Substitutions in a nanobody designed against NrdC

The target, NrdC: MSKSPGGTVIYTRTGCPYCTKIKEVYNMNGWTFTEYQLNVQYTRAQFKQEFGPNATFPQVVINGQKMGGCTETVKYLRESKLL

The starting nanobody, numbered sequentially like the target: QVQLVEYGGGSVQAGGYLRLSCVASGSISSFNFMGWYRQAPGKERELVASILSDGGTYYADSVKGRFTISRDNAKNTVYLQMNSLKPEDTAVYYCAAHKGLALGKEYWGQGTQVTVSS

Co-folded model of the target and the binder:
């Protein structure tokens, strides 16, 4: 099992393929994460206030640092040699 | 430094009802999320019901139509009304709350036992 990237929160919505993709990356590596889903743990207004009015899903936060979406997070994980 | 304390747990027969309360030691008006989780022995903790700052609610499929979440900001209290209880509702019930999102804080109660006998 490879070393975990640390405490991760993934902000998702239903019907979101990139949300599924990043969760699969974590699951395949045995890494845990907290999932917050739109209208379950947060509102769209809160999402836009936190990540910007044009932010898309998913949004990934690792150790309190915003990574961006799926593509940006995978790039970070590779550059950190965790993938 | 907000503390959450659950009340109202206990033992009931199937088909009965209970009302859980989660009392916060400080104002709950700034929480974007308050919810009830439960954990049965040997199972993962699951979200049962939540209420958001805009008043939106969520219920797990297993409790829809039987459980109702509500809150009273003046009393800093969140309630879970549990009707038509089943033995599979037996669990420790935890109150949880969040302030903020990416850099927010999570608050948890110590839990209250609910036991439903057939």
């Amino acid at each position: 099992m490879s070393k975990s990237p640390g405490g991760t929160v993934i902000y998702t919505r239903t019907g979101c393929p990139y949300c599924t993709k990043i969760k699969e990356v974590y699951n395949m590596n045995g890494w845990t994460f907290t999932e917050y889903q739109l209208n379950v743990q947060y509102t769209r207004a809160q999402f836009k206030q936190e990540f910007g009015p044009n932010a898309t899903f998913p949004q990934v936060v690792i150790n309190g640092q915003k990574m961006g979406g799926c593509t940006e997070t995978v790039k970070y994980l590779r550059e950190s040699k965790l993938l | 430094q907000v503390q959450l304390v659950e009340y109202g747990g206990g033992s009931v027969q199937a088909g009965g009802y209970l009302r859980l309360s989660c009392v916060a030691s400080g104002s709950i008006s700034s929480f974007n999320f308050m919810g009830w989780y439960r954990q049965a022995p040997g199972k993962e903790r699951e979200l049962v019901a939540s209420i958001l700052s805009d008043g939106g609610t969520y219920y797990a499929d297993s409790v829809k139509g039987r459980f109702t979440i509500s809150r009273d900001n003046a009393k800093n209290t969140v309630y879970l009304q549990m009707n038509s209880l089943k033995p599979e509702d037996t669990a420790v019930y935890y109150c949880a709350a969040h302030k903020g999102l990416a850099l927010g804080k999570e608050y948890w109660g110590q839990g209250t036992q609910v036991t439903v006998s057939s």

All structures and binding effects described here were computational predictions, not experimental measurements.

The first mutant, p.Ser50Asp with p.Tyr58Phe, was predicted to be strongly unfavorable for binding relative to the starting design, our initial reference. In the nanobody's CDR2, Ser50 had hydrogen-bonded to the backbone of target Val40, and Tyr58 had rested against the same valine. The mutant could not be placed reliably, but a carboxylate may be a poor partner for that backbone.

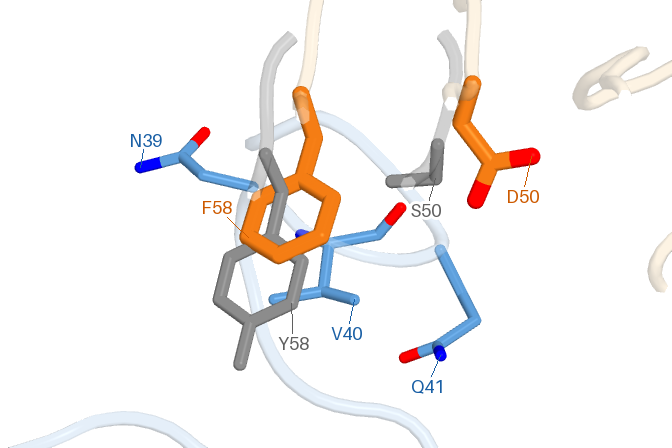
p.Ser50Asp and p.Tyr58Phe near target Asn39, Val40 and Gln41, with old side chains gray, new ones orange and target residues blue. The close-ups each come from a single predicted structure, whose polar contacts are dashed; a bond that most other predictions lack is treated as absent in the text.

With p.Ser50Arg and p.Ser53Thr, modelled binding moved sharply downward. The two serines had hydrogen-bonded to the target's Val40 backbone and helical Gln46, respectively. No dependable pose emerged. Arginine may have been too long for the first site, though threonine's extra methyl could also have interfered at the second.

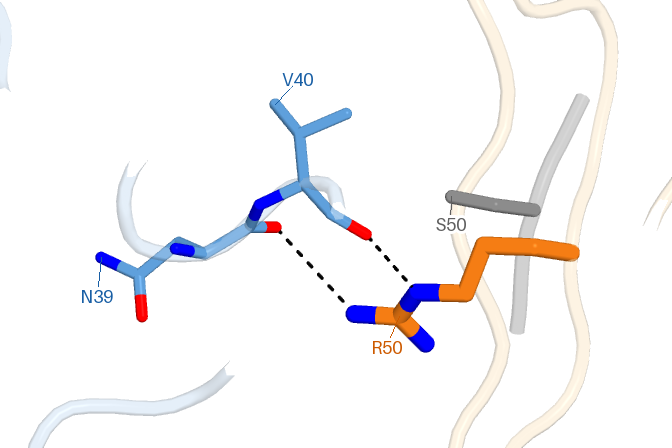
p.Ser50Arg beside target Asn39 and Val40.

The p.Leu52Ser, p.Ser53Leu mutant was predicted to perform far worse than the reference. Nanobody Leu52 had lain along the target loop from Asn39 to Thr43. The new arrangement was uncertain, but the swap removed both that broad hydrophobic side chain and the hydroxyl available to target Gln46.

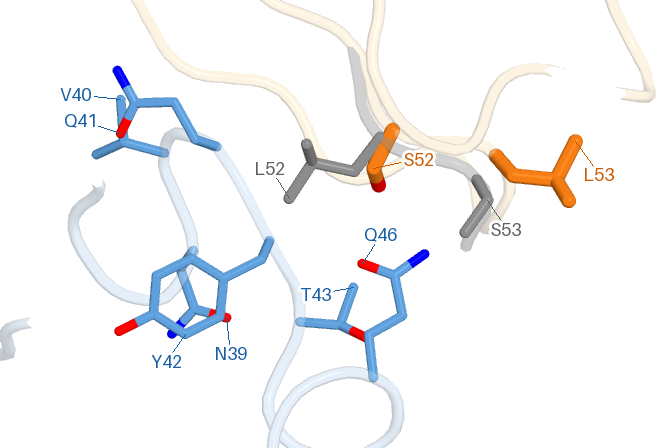
p.Leu52Ser and p.Ser53Leu, overlaid on the earlier pose, with target Asn39 to Thr43 and Gln46.

Introducing p.Asn32Gln and p.Glu106Tyr gave a decline in computed binding. Asn32 in CDR1 had leaned on target Gln46, while Glu106 in CDR3 had hydrogen-bonded to target Tyr36. Without a trustworthy pose, I could not separate the effects of the longer amide and the lost carboxylate.

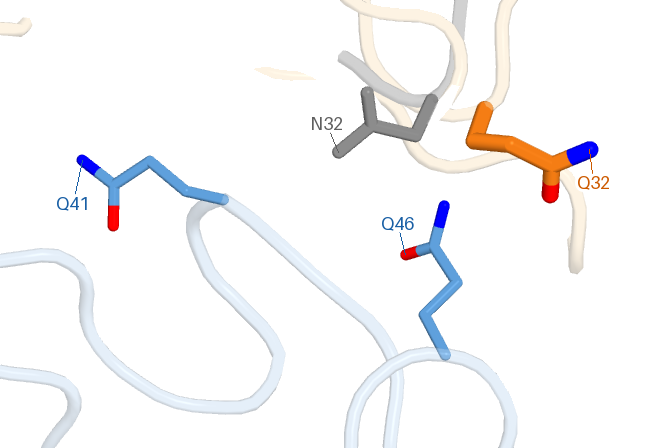
p.Asn32Gln near target Gln41 and Gln46.

Next came p.Leu101Glu with p.Leu103Phe in CDR3, and predicted binding was greatly diminished. Leu101 had nestled among target Tyr11, Tyr42, Gln46 and Glu50, its backbone hydrogen-bonded to Tyr11, while Leu103 had touched target Gly64. The mutant's placement was unresolved, but burying an acid beside Glu50 would plausibly be costly.

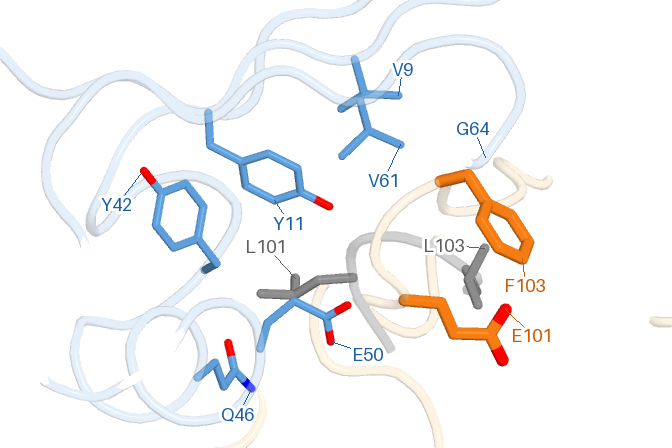
p.Leu101Glu and p.Leu103Phe with target residues including Tyr11, Tyr42, Glu50 and Gly64.

Introduced into the reference, p.Asp54Tyr and p.Ala102Thr produced a predicted loss in binding. Nanobody Asp54 had contacted target Thr43. Ala102 had sat against target Glu50, Phe51 and Lys66, with a backbone hydrogen bond to Tyr11. Both replacements added bulk, although the pose was too doubtful to show any crowding.

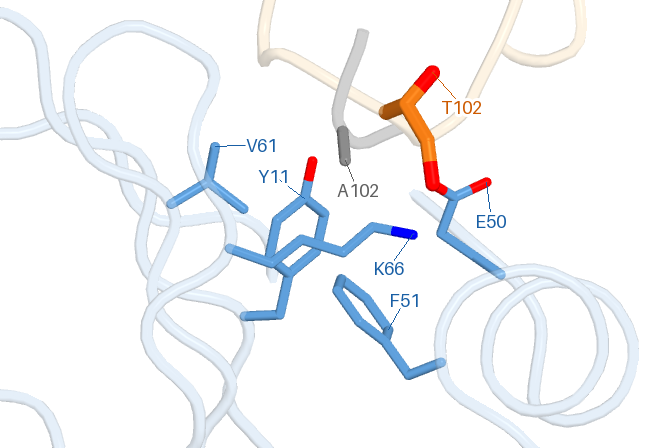
p.Ala102Thr among target Tyr11, Glu50, Phe51, Val61 and Lys66.

The combination of p.Phe33Tyr and p.Leu103Arg was favorable for predicted binding and became the reference. In CDR1, Tyr33 kept the phenylalanine's contact with target Gln41 but lost Val40, as did nanobody Leu52. Arg103 gave up target Gly64 and only grazed Glu50. Attraction to that acid might have helped, but these reduced contacts did not explain the gain.

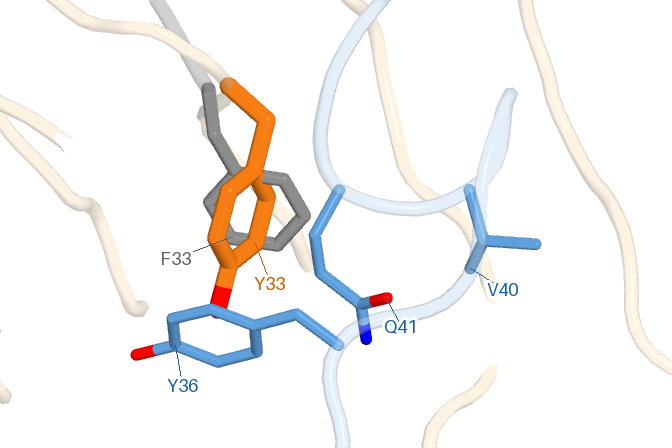
p.Phe33Tyr beside target Tyr36, Val40 and Gln41.

After p.His98Arg and p.Leu101Met, modelled binding moved upward, and both were carried forward. Arg98 in CDR3 kept the histidine's packing and hydrogen bond with target Tyr36 and added a hydrogen bond to Tyr11. Met101 preserved the leucine's contacts, and nanobody Ala102 gained target Val61. The arginine's reach across two strand tyrosines offered one explanation, methionine's flexibility another.

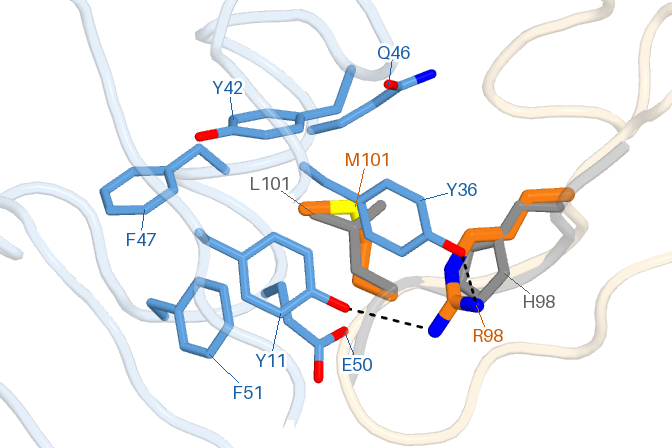
p.His98Arg and p.Leu101Met with target residues including Tyr11, Tyr36, Tyr42 and Glu50.

The p.Tyr33Val, p.Met101Trp mutant performed far worse than this reference in the prediction. Val33 still touched target Gln41, and Trp101 added Phe51 to the methionine's partners. Elsewhere, Arg98 traded its hydrogen bond to target Tyr36 for one to the Gln41 backbone, Asn32 lost target Gln46, and Ala102 lost target Glu50. Despite new contacts from nanobody Arg103 and Glu106, the indole may have displaced its neighbors.

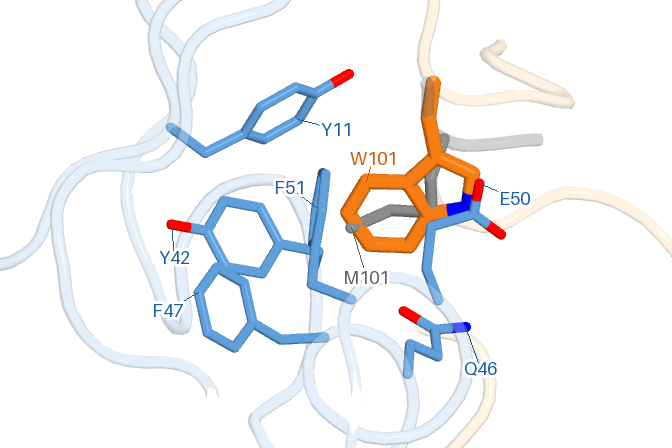
p.Met101Trp among target Tyr11, Tyr42, Gln46, Phe47, Glu50 and Phe51.

Putting in p.Ser50Tyr and p.Leu52Phe brought a steep decline in computed binding. The serine had bonded to the target's Val40 backbone, and the leucine had covered Asn39 and Gln41 to Thr43. No convincing complex formed, perhaps because two rings could not fit against this loop.

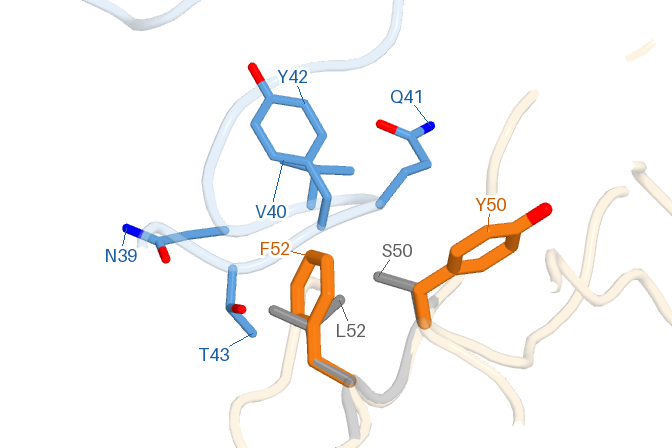
p.Ser50Tyr and p.Leu52Phe, superposed on the earlier pose, along target Asn39 to Thr43.

When p.Ser50Val and p.Met101Val were examined, predicted binding was severely diminished, and the pose was unreliable. Valine offered no hydroxyl for the target's Val40 backbone at position 50. At 101, it was probably too short to fill the methionine's place between target Tyr11 and the helix bearing Gln46 and Glu50.

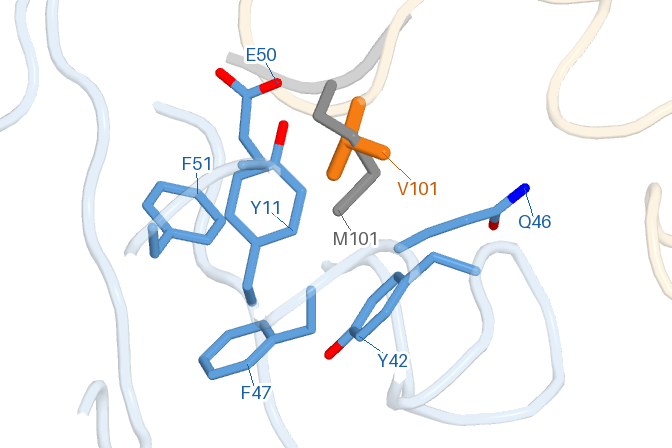
p.Met101Val with target Tyr11, Tyr42, Gln46, Phe47, Glu50 and Phe51.

Together, p.Tyr58Val and p.Met101Phe produced a large loss in modelled binding. Val58 still met target Val40, Phe101 additionally reached target Phe51, and framework Tyr37 gained a hydrogen bond to target Gln41. As with tryptophan, however, nanobody Asn32 and Ala102 lost Gln46 and Glu50, respectively. That repetition suggested that a ring at 101 disturbed the fit along the helix.

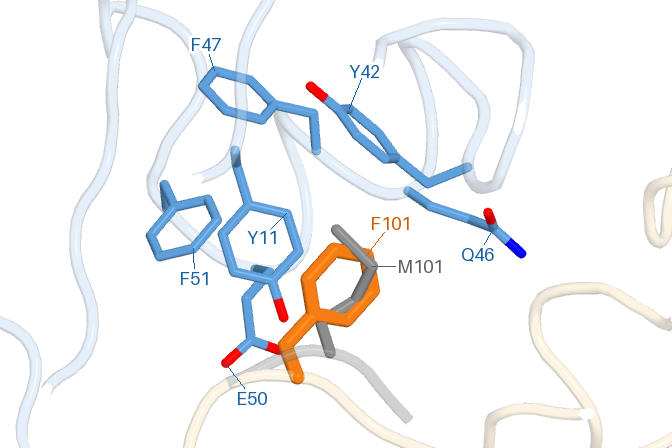
p.Met101Phe surrounded by target Tyr11, Tyr42, Gln46, Phe47, Glu50 and Phe51.

The pair p.Leu52Met and p.Ala102Leu was predicted to be unfavorable for binding. Met52 added target Val40 to the leucine's contacts, but nanobody Asp54 lost target Thr43. Leu102 lost target Phe51 and the backbone hydrogen bond that alanine made to Glu50 in this reference, possibly because it was too large to sit as close.

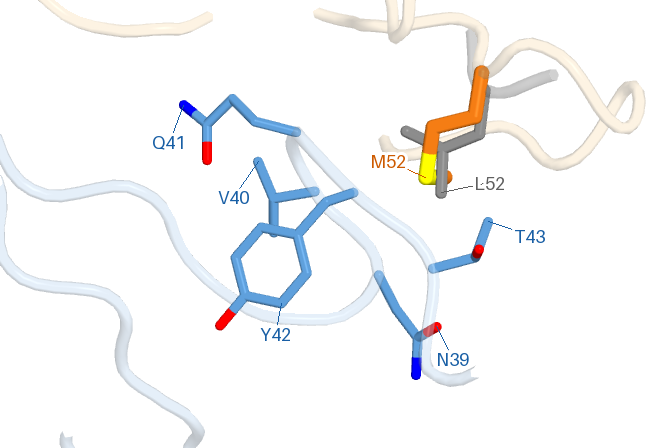
p.Leu52Met along target Asn39 to Thr43.

With p.Ser50Thr and p.Lys99Arg, computed binding moved upward, making this mutant the reference. Thr50 retained the hydrogen bond to the target's Val40 backbone and also packed against that residue, presumably through its methyl. Neither lysine nor arginine at CDR3 position 99 made a persistent target contact. Nanobody Tyr37 gained a hydrogen bond to target Gln41, and Glu106 gained packing on target Tyr36. Threonine seemed the likelier contributor, though it was not tested alone.

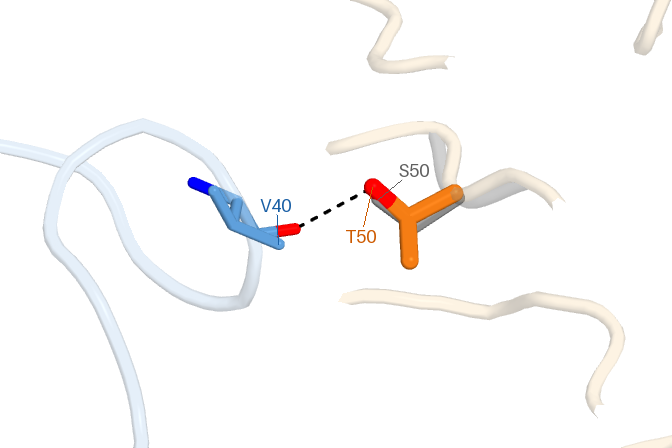
p.Ser50Thr beside target Val40.

The p.Tyr58Arg, p.Ala102Gln mutant was predicted to perform much worse than the reference. Arg58 touched target Asn39 as well as Val40, and Gln102 hydrogen-bonded to the target's Gly64 backbone. Yet position 102 again lost Phe51, and nanobody Arg98 lost its bond to target Tyr11. The new contacts apparently did not compensate.

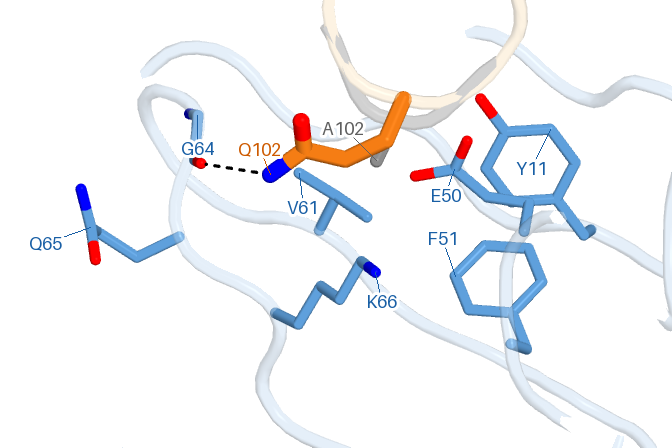
p.Ala102Gln with target residues including Glu50, Phe51, Val61, Gly64 and Lys66.

Introducing p.Ala102Glu and p.Arg103Gln gave a large decline in predicted binding. Glu102 held none of alanine's contacts with target Glu50, Phe51, Val61 and Lys66, perhaps through bulk and repulsion from Glu50. Gln103 met target Val9, whereas the arginine had only brushed Gly64. The nanobody's Tyr37 bond to Gln41 and Glu106 packing on Tyr36 also disappeared.

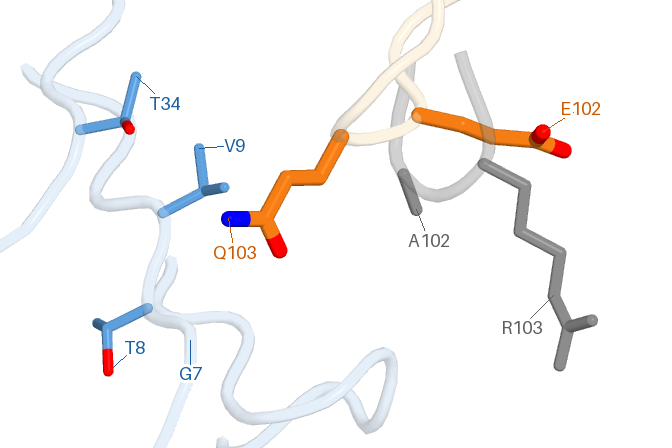
p.Ala102Glu and p.Arg103Gln, with the old binder overlaid on the new pose, near target Gly7, Thr8, Val9 and Thr34.

The best design overall carried p.Phe33Tyr, p.Ser50Thr, p.His98Arg, p.Lys99Arg, p.Leu101Met and p.Leu103Arg. Its interface was modelled with confidence, and its predicted binding was far better than the starting design's.

Its sequence: QVQLVEYGGGSVQAGGYLRLSCVASGSISSFNYMGWYRQAPGKERELVATILSDGGTYYADSVKGRFTISRDNAKNTVYLQMNSLKPEDTAVYYCAARRGMARGKEYWGQGTQVTVSS

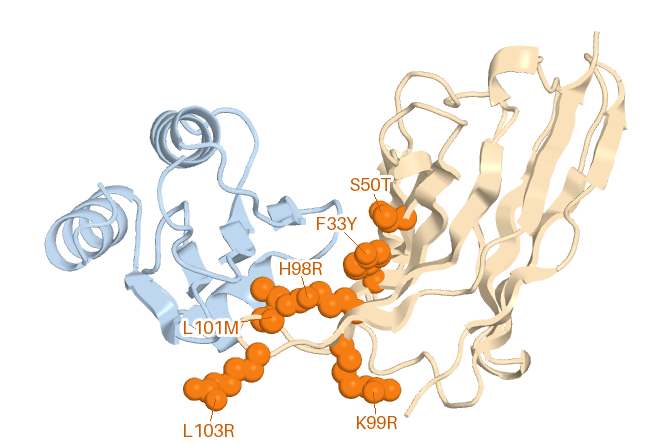
The final complex, with NrdC pale blue, the nanobody pale orange and side chains differing from the start as orange spheres.

Substitutions always came in pairs, so single-position preferences remained inferences. Against the target's Asn39 to Thr43 loop, the predictions favored a small hydroxyl-bearing residue at nanobody position 50, ideally threonine, with leucine at 52 and tyrosines at 33 and 58. Nanobody Asn32 and Ser53 engaged target Gln46, while Tyr37 and Asp54 met target Gln41 and Thr43.

In CDR3, the predictions favored arginine at 98 bridging target Tyr11 and Tyr36, with Glu106 also bonding to Tyr36. They favored a flexible aliphatic chain such as methionine at 101, and alanine at 102 against target Glu50, Phe51, Val61 and Lys66. The arginines at 99 and 103 had no clear contact role. The changes to avoid, by these predictions, were charge, bulk or loss of the hydroxyl at 50, rings, valine or an acid at 101, and anything larger than alanine at 102.